Mutating a nanobody against a YebC/PmpR family regulator

The target was a YebC/PmpR family DNA-binding transcriptional regulator from Gammaproteobacteria, possibly a single domain of it.

Target sequence: NLGTDGSVAYMFEHKGQISFAPGVDEEALMDAALEAGADDVVVNDDGSIDVFTTFADFISVNEALAAAGFKGDEAEVTMIPSTTATLDLET

Starting nanobody, numbered sequentially along the chain: QVQLQESGGGLVQAGGSLRLSCAASGSISSFLFMTWYRQAPGKQREWVATMNNEGYTEYASSVEGRFTLSRDNAKNTVYLQMNSLKPEDTAVYYCNLFTRRDYYWGQGTQVTVSS

All structures and changes in binding described here were computed, and none was measured.

Candidate 1. The CDR3 mutation p.Arg101Thr scored about level with the starting parent sequence and was not kept. Arginine had only grazed target Asp73, and threonine brushed Lys71 and Asp73. With so little contact, there was probably little to lose.

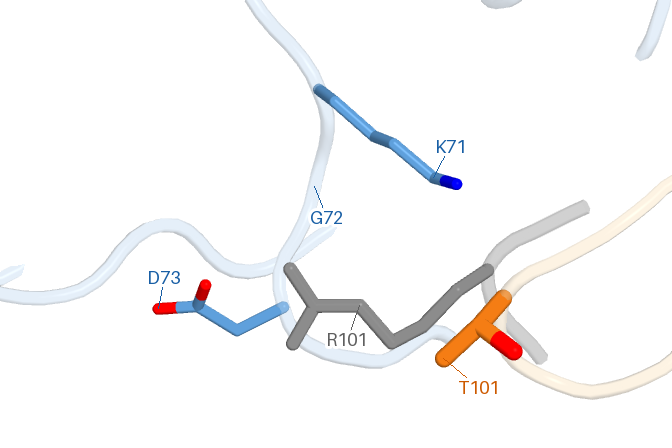
p.Arg101Thr beside target Lys71, Gly72 and Asp73, with the old side chain gray, the new one orange and target residues blue. Only one of the repeated predictions is pictured each time, with dashes for its possible hydrogen bonds; only those that persist from model to model count as bonds in the text.

Candidate 2. Together, p.Phe33Leu in CDR1 and p.Asn52Tyr in CDR2 were far superior by the score, giving a new parent sequence. Leu33 kept the packing on target Phe55 and Phe58 but gave up Val77. Tyr52 reached target His14 and Phe55 as well as Val77, which asparagine had touched, plausibly covering this largely nonpolar patch better. In CDR3, Phe98 gained target Asn62, and Arg100 and Arg101 made new backbone hydrogen bonds with target Ala75 and Lys71, respectively. Neither mutation could be credited alone.

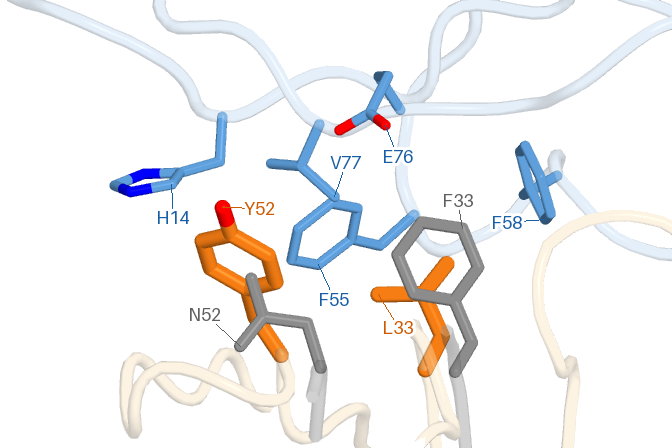
p.Phe33Leu and p.Asn52Tyr with target His14, Phe55, Phe58, Glu76 and Val77.

Candidate 3. Combining p.Ser30Gly in CDR1 with p.Arg101Thr proved far inferior by the score, and no reliable complex was predicted. Ser30 had made no consistent target contact, but in this parent sequence Arg101 hydrogen-bonded to the backbone at target Lys71 and Asp73 and packed against Asp73. Either mutation could have been responsible.

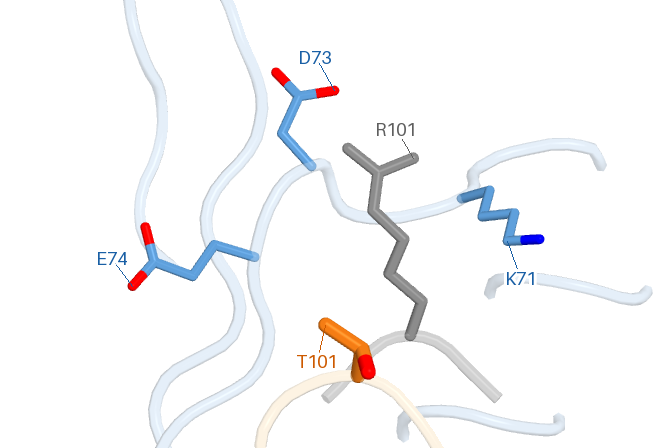
p.Arg101Thr with target Lys71, Asp73 and Glu74.

Candidate 4. On its own, p.Arg101Ser was far inferior to the parent sequence by the score, with no dependable binding pose. Serine is probably too short to replace arginine against target Asp73. Set beside candidate 1, this suggested that the position mattered more once CDR3 had engaged the target there.

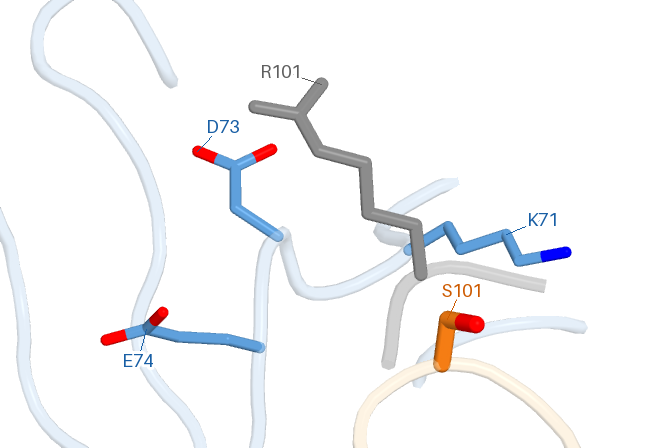
p.Arg101Ser with target Lys71, Asp73 and Glu74.

Candidate 5. The score rated p.Ser30Gly alone far inferior, and the nanobody could not be placed with confidence. This mutation was thus enough to account for candidate 3. Contacts offered no explanation, since Ser30 had no steady partner, although glycine's flexibility may have loosened CDR1.

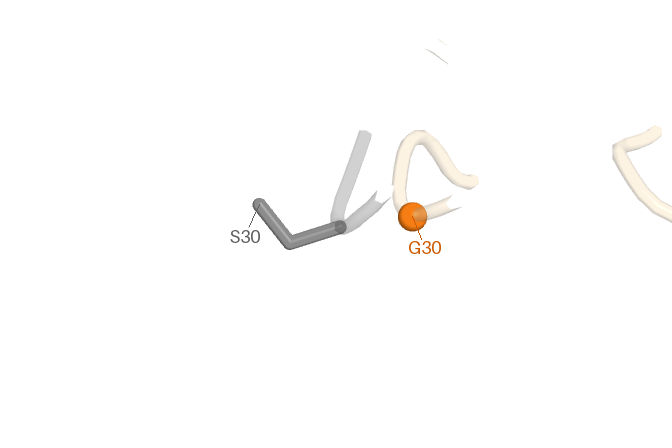
p.Ser30Gly, with no target residue near enough to draw.

Candidate 6. With p.Glu58Tyr in CDR2 and p.Asp102Leu in CDR3, the design was far inferior by the score and its placement uncertain. Binder Glu58 had packed on target Phe55, while Asp102 had formed a salt bridge with target Lys71. Leucine cannot make that charge pair, but the two effects were not separated.

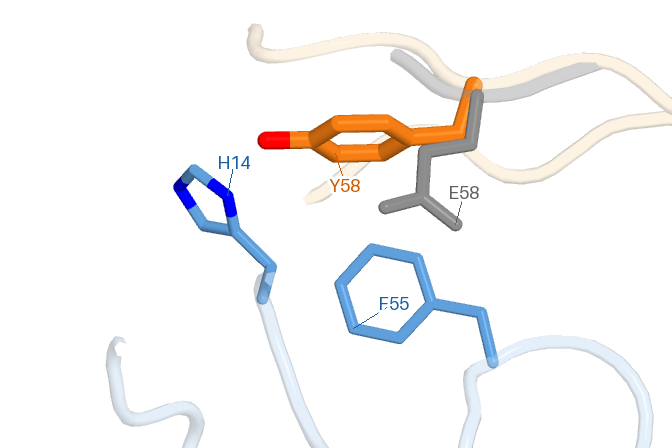
p.Glu58Tyr, laid onto the parent sequence's pose, with target His14 and Phe55.

Candidate 7. The CDR2 mutation p.Tyr56Thr gave a far inferior candidate by the score, without a trustworthy pose. The tyrosine had rested against target His14 and Phe55. A short, branched threonine presumably could not span those two rings.

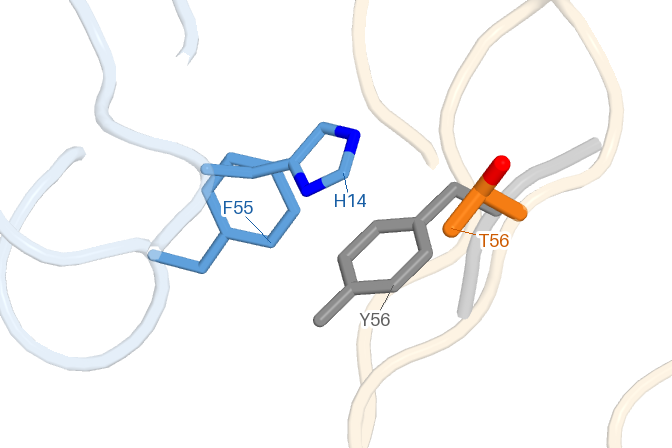
p.Tyr56Thr, laid onto the parent sequence's pose, with target His14 and Phe55.

Candidate 8. Pairing the reversion p.Tyr52Asn with p.Phe98Leu in CDR3 was far inferior by the score. Asn52 lost target Phe55 and only skimmed His14 and Val77. Leu98 held target Phe58 and Ala75 but no longer reached Ile59 or Asn62. Binder Leu32, Trp47 and Arg101 also lost contacts, suggesting that the two smaller side chains loosened the wider interface.

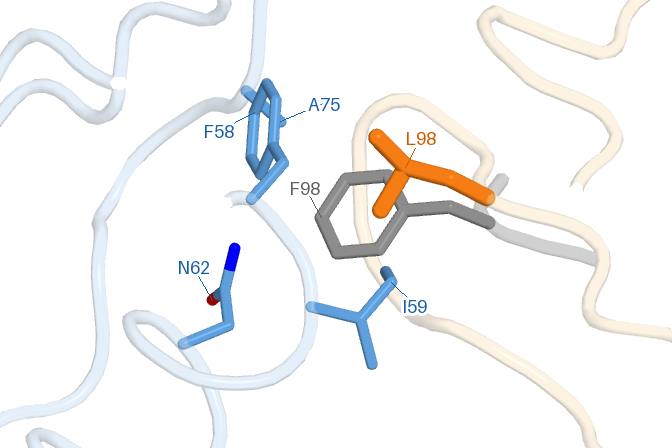
p.Phe98Leu with target Phe58, Ile59, Asn62 and Ala75.

Candidate 9. The reversion p.Leu33Phe, joined by p.Phe98Met, also came out far inferior by the score. Phe33 regained target Val77, but Met98, like leucine, missed Ile59 and Asn62. Binder Trp47 and Glu58 lost target Phe55, and Leu32 lost Val77. A broad ring may suit position 98 better than a nonpolar chain, though the reversion could have contributed.

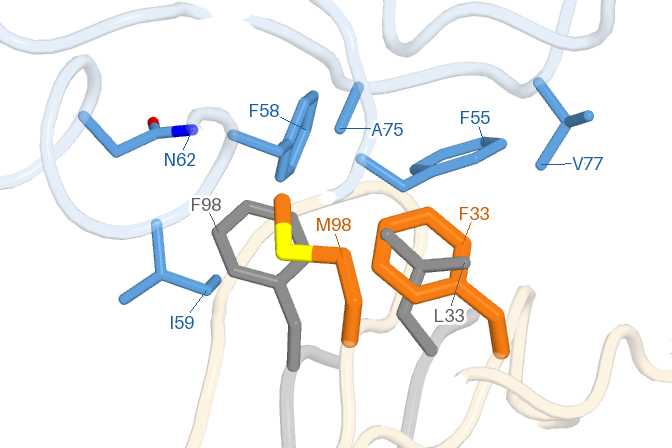
p.Phe98Met and p.Leu33Phe with target Phe55, Phe58, Ile59, Asn62, Ala75 and Val77.

Candidate 10. By the score, p.Glu58Leu was far inferior, and no convincing complex emerged. Leucine might seem a natural partner for target Phe55, yet neither it nor the earlier tyrosine had helped. Glutamate may pack through its methylene groups while leaving its charge in water, but the contact alone did not explain the loss.

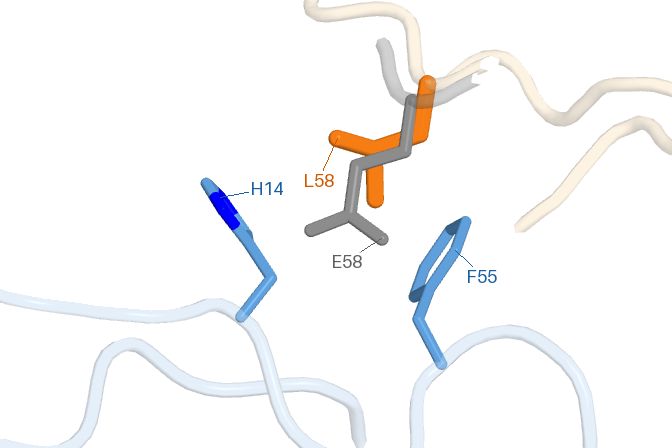
p.Glu58Leu with target His14 and Phe55.

Candidate 11. The mutations p.Tyr56Glu and p.Phe98Leu left the design far inferior by the score, with its pose unresolved. One aromatic ring was removed from target His14 and Phe55, and another from Phe58, Ile59, Asn62 and Ala75. The result agreed with earlier losses at both positions without apportioning the cost.

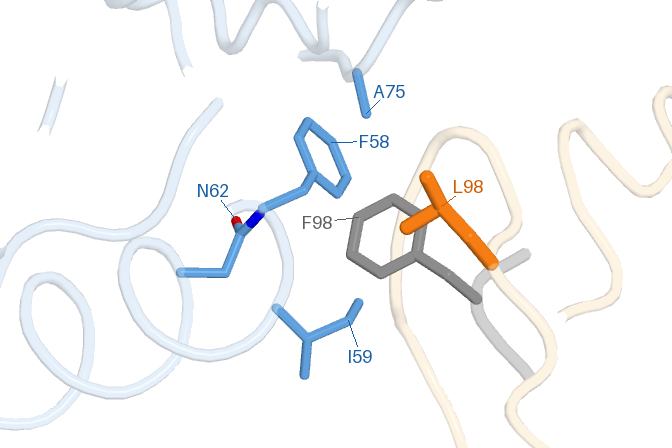
p.Phe98Leu with target Phe58, Ile59, Asn62 and Ala75.

Candidate 12. Introducing p.Thr50Arg in CDR2 and p.Arg100Tyr in CDR3 was far inferior by the score and yielded no credible pose. Thr50 had packed on target Phe55, where a long, charged arginine may fit poorly. Arg100 had touched target Glu74, shared a backbone hydrogen bond with Ala75 and formed a salt bridge with Glu76, which tyrosine cannot replace. Either change might have been decisive.

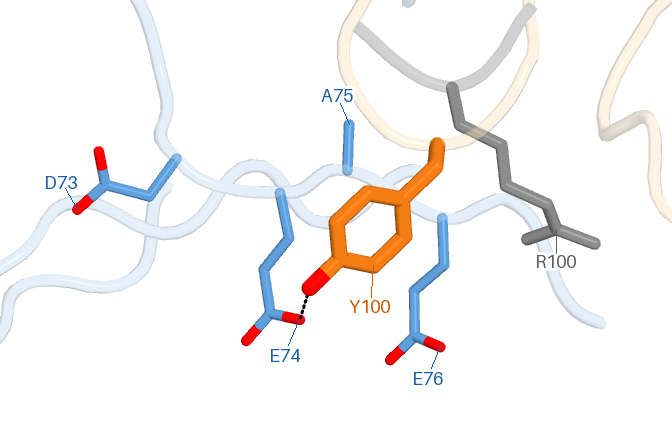
p.Arg100Tyr with target Asp73, Glu74, Ala75 and Glu76.

Candidate 13. For p.Asn96Lys in CDR3, the verdict of the score was far inferior, again with no secure placement. Asn96 had packed on target Ile59, as had framework Tyr37 and Trp105. Although acidic target Glu63 lay nearby, lysine was probably too long and too charged for this enclosed spot.

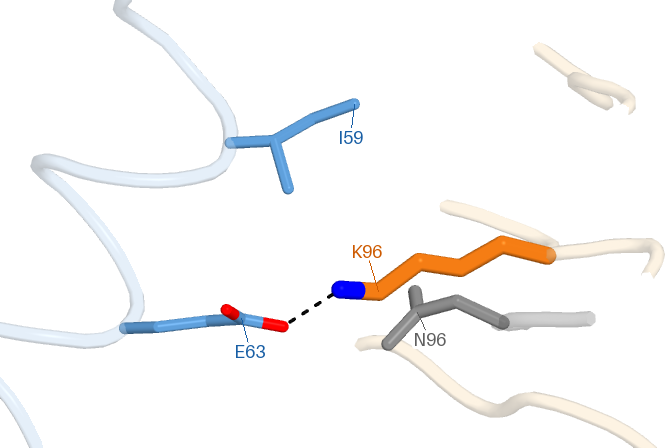
p.Asn96Lys with target Ile59 and Glu63.

Candidate 14. Carrying p.Tyr52Ile and the CDR3 mutation p.Thr99Gln, this candidate was superior by the score and became the parent sequence. Ile52 kept target Phe55 and Val77 but released His14, suggesting that nonpolar packing could serve here without a ring. Neither residue at position 99 made steady contact. Phe98 lost target Asn62, and the backbone hydrogen bonds gained in candidate 2 disappeared. The contacts therefore did not explain the gain, and neither mutation was tested alone.

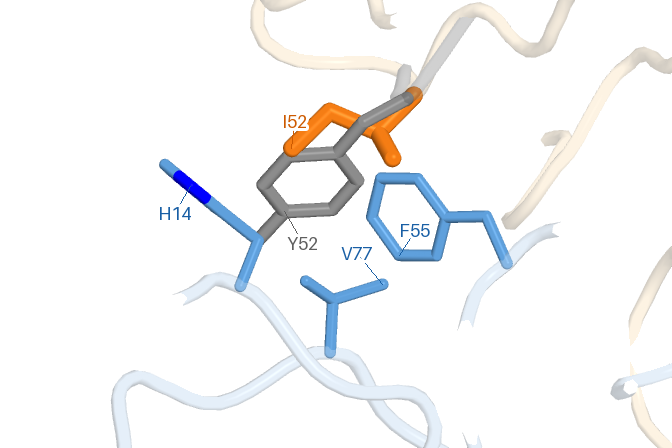
p.Tyr52Ile with target His14, Phe55 and Val77.

Candidate 15. The CDR3 mutation p.Tyr103Trp was superior by the score and was carried forward. Tryptophan preserved the tyrosine's packing on target Ile59, Asn62 and Glu63 and extended to Ala66, while binder Phe98 recovered Asn62. The larger ring system probably covered more of this helix face.

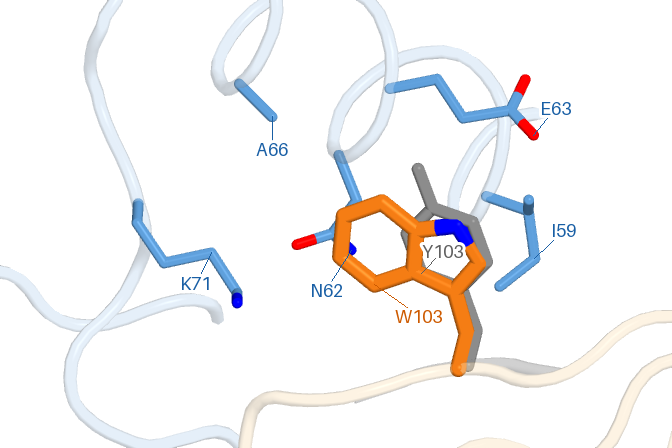
p.Tyr103Trp with target Ile59, Asn62, Glu63, Ala66 and Lys71.

Candidate 16. Two reversions, p.Leu33Phe and p.Trp103Tyr, were inferior by the score, so the parent sequence stood. Leu33 by now reached target Val77 as well as Phe55 and Phe58, and phenylalanine added no new partner. Tyr103 lost target Asn62 and Ala66, and Phe98 lost Asn62. This matched the advantage of tryptophan in candidate 15, leaving the share of position 33 uncertain.

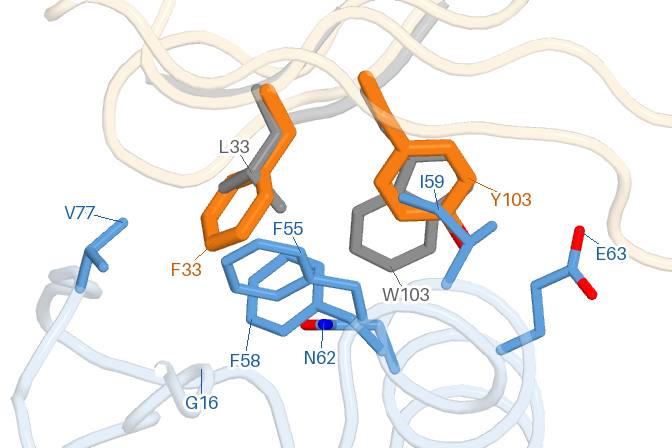
p.Trp103Tyr and p.Leu33Phe with target Gly16, Phe55, Phe58, Ile59, Asn62, Glu63 and Val77.

Candidate 15 was the best overall, carrying p.Phe33Leu, p.Asn52Ile, p.Thr99Gln and p.Tyr103Trp. It was far superior to the starting nanobody by the score, and its interface was predicted with confidence.

Final nanobody: QVQLQESGGGLVQAGGSLRLSCAASGSISSFLLMTWYRQAPGKQREWVATMINEGYTEYASSVEGRFTLSRDNAKNTVYLQMNSLKPEDTAVYYCNLFQRRDWYWGQGTQVTVSS

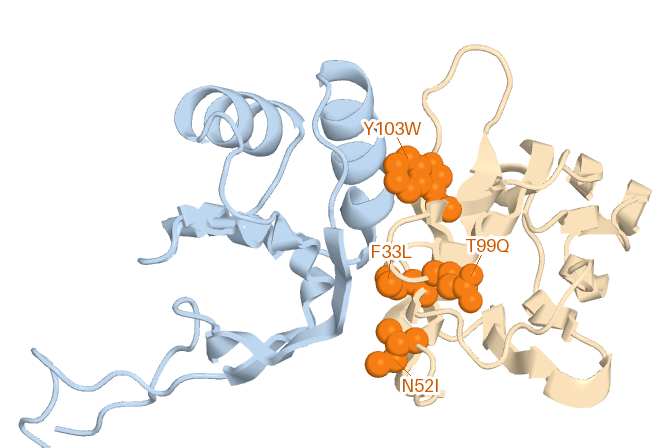
The final complex, with the target pale blue, the binder pale orange and side chains that differ from the start as orange spheres.

The predictions favored close packing around target Phe55, Phe58, Ile59 and Val77. Binder Trp47, Thr50, Tyr56 and Glu58 surrounded Phe55, joined by leucine at 33 and a sizeable hydrophobic residue at 52, both of which also reached Val77. Along the target helix, the preferred residues were phenylalanine at 98, compact asparagine at 96 and tryptophan at 103, with framework Tyr37 and Trp105 against Ile59. Salt bridges joined binder Arg45 to target Glu63 and binder Asp102 to target Lys71.

The predictions disfavored glycine at binder position 30, threonine at 56, leucine at 58, lysine at 96 and, with CDR3 engaged, serine at 101. Replacing Thr50, Phe98, Arg100 or Asp102 also looked risky, although each was changed only alongside another mutation.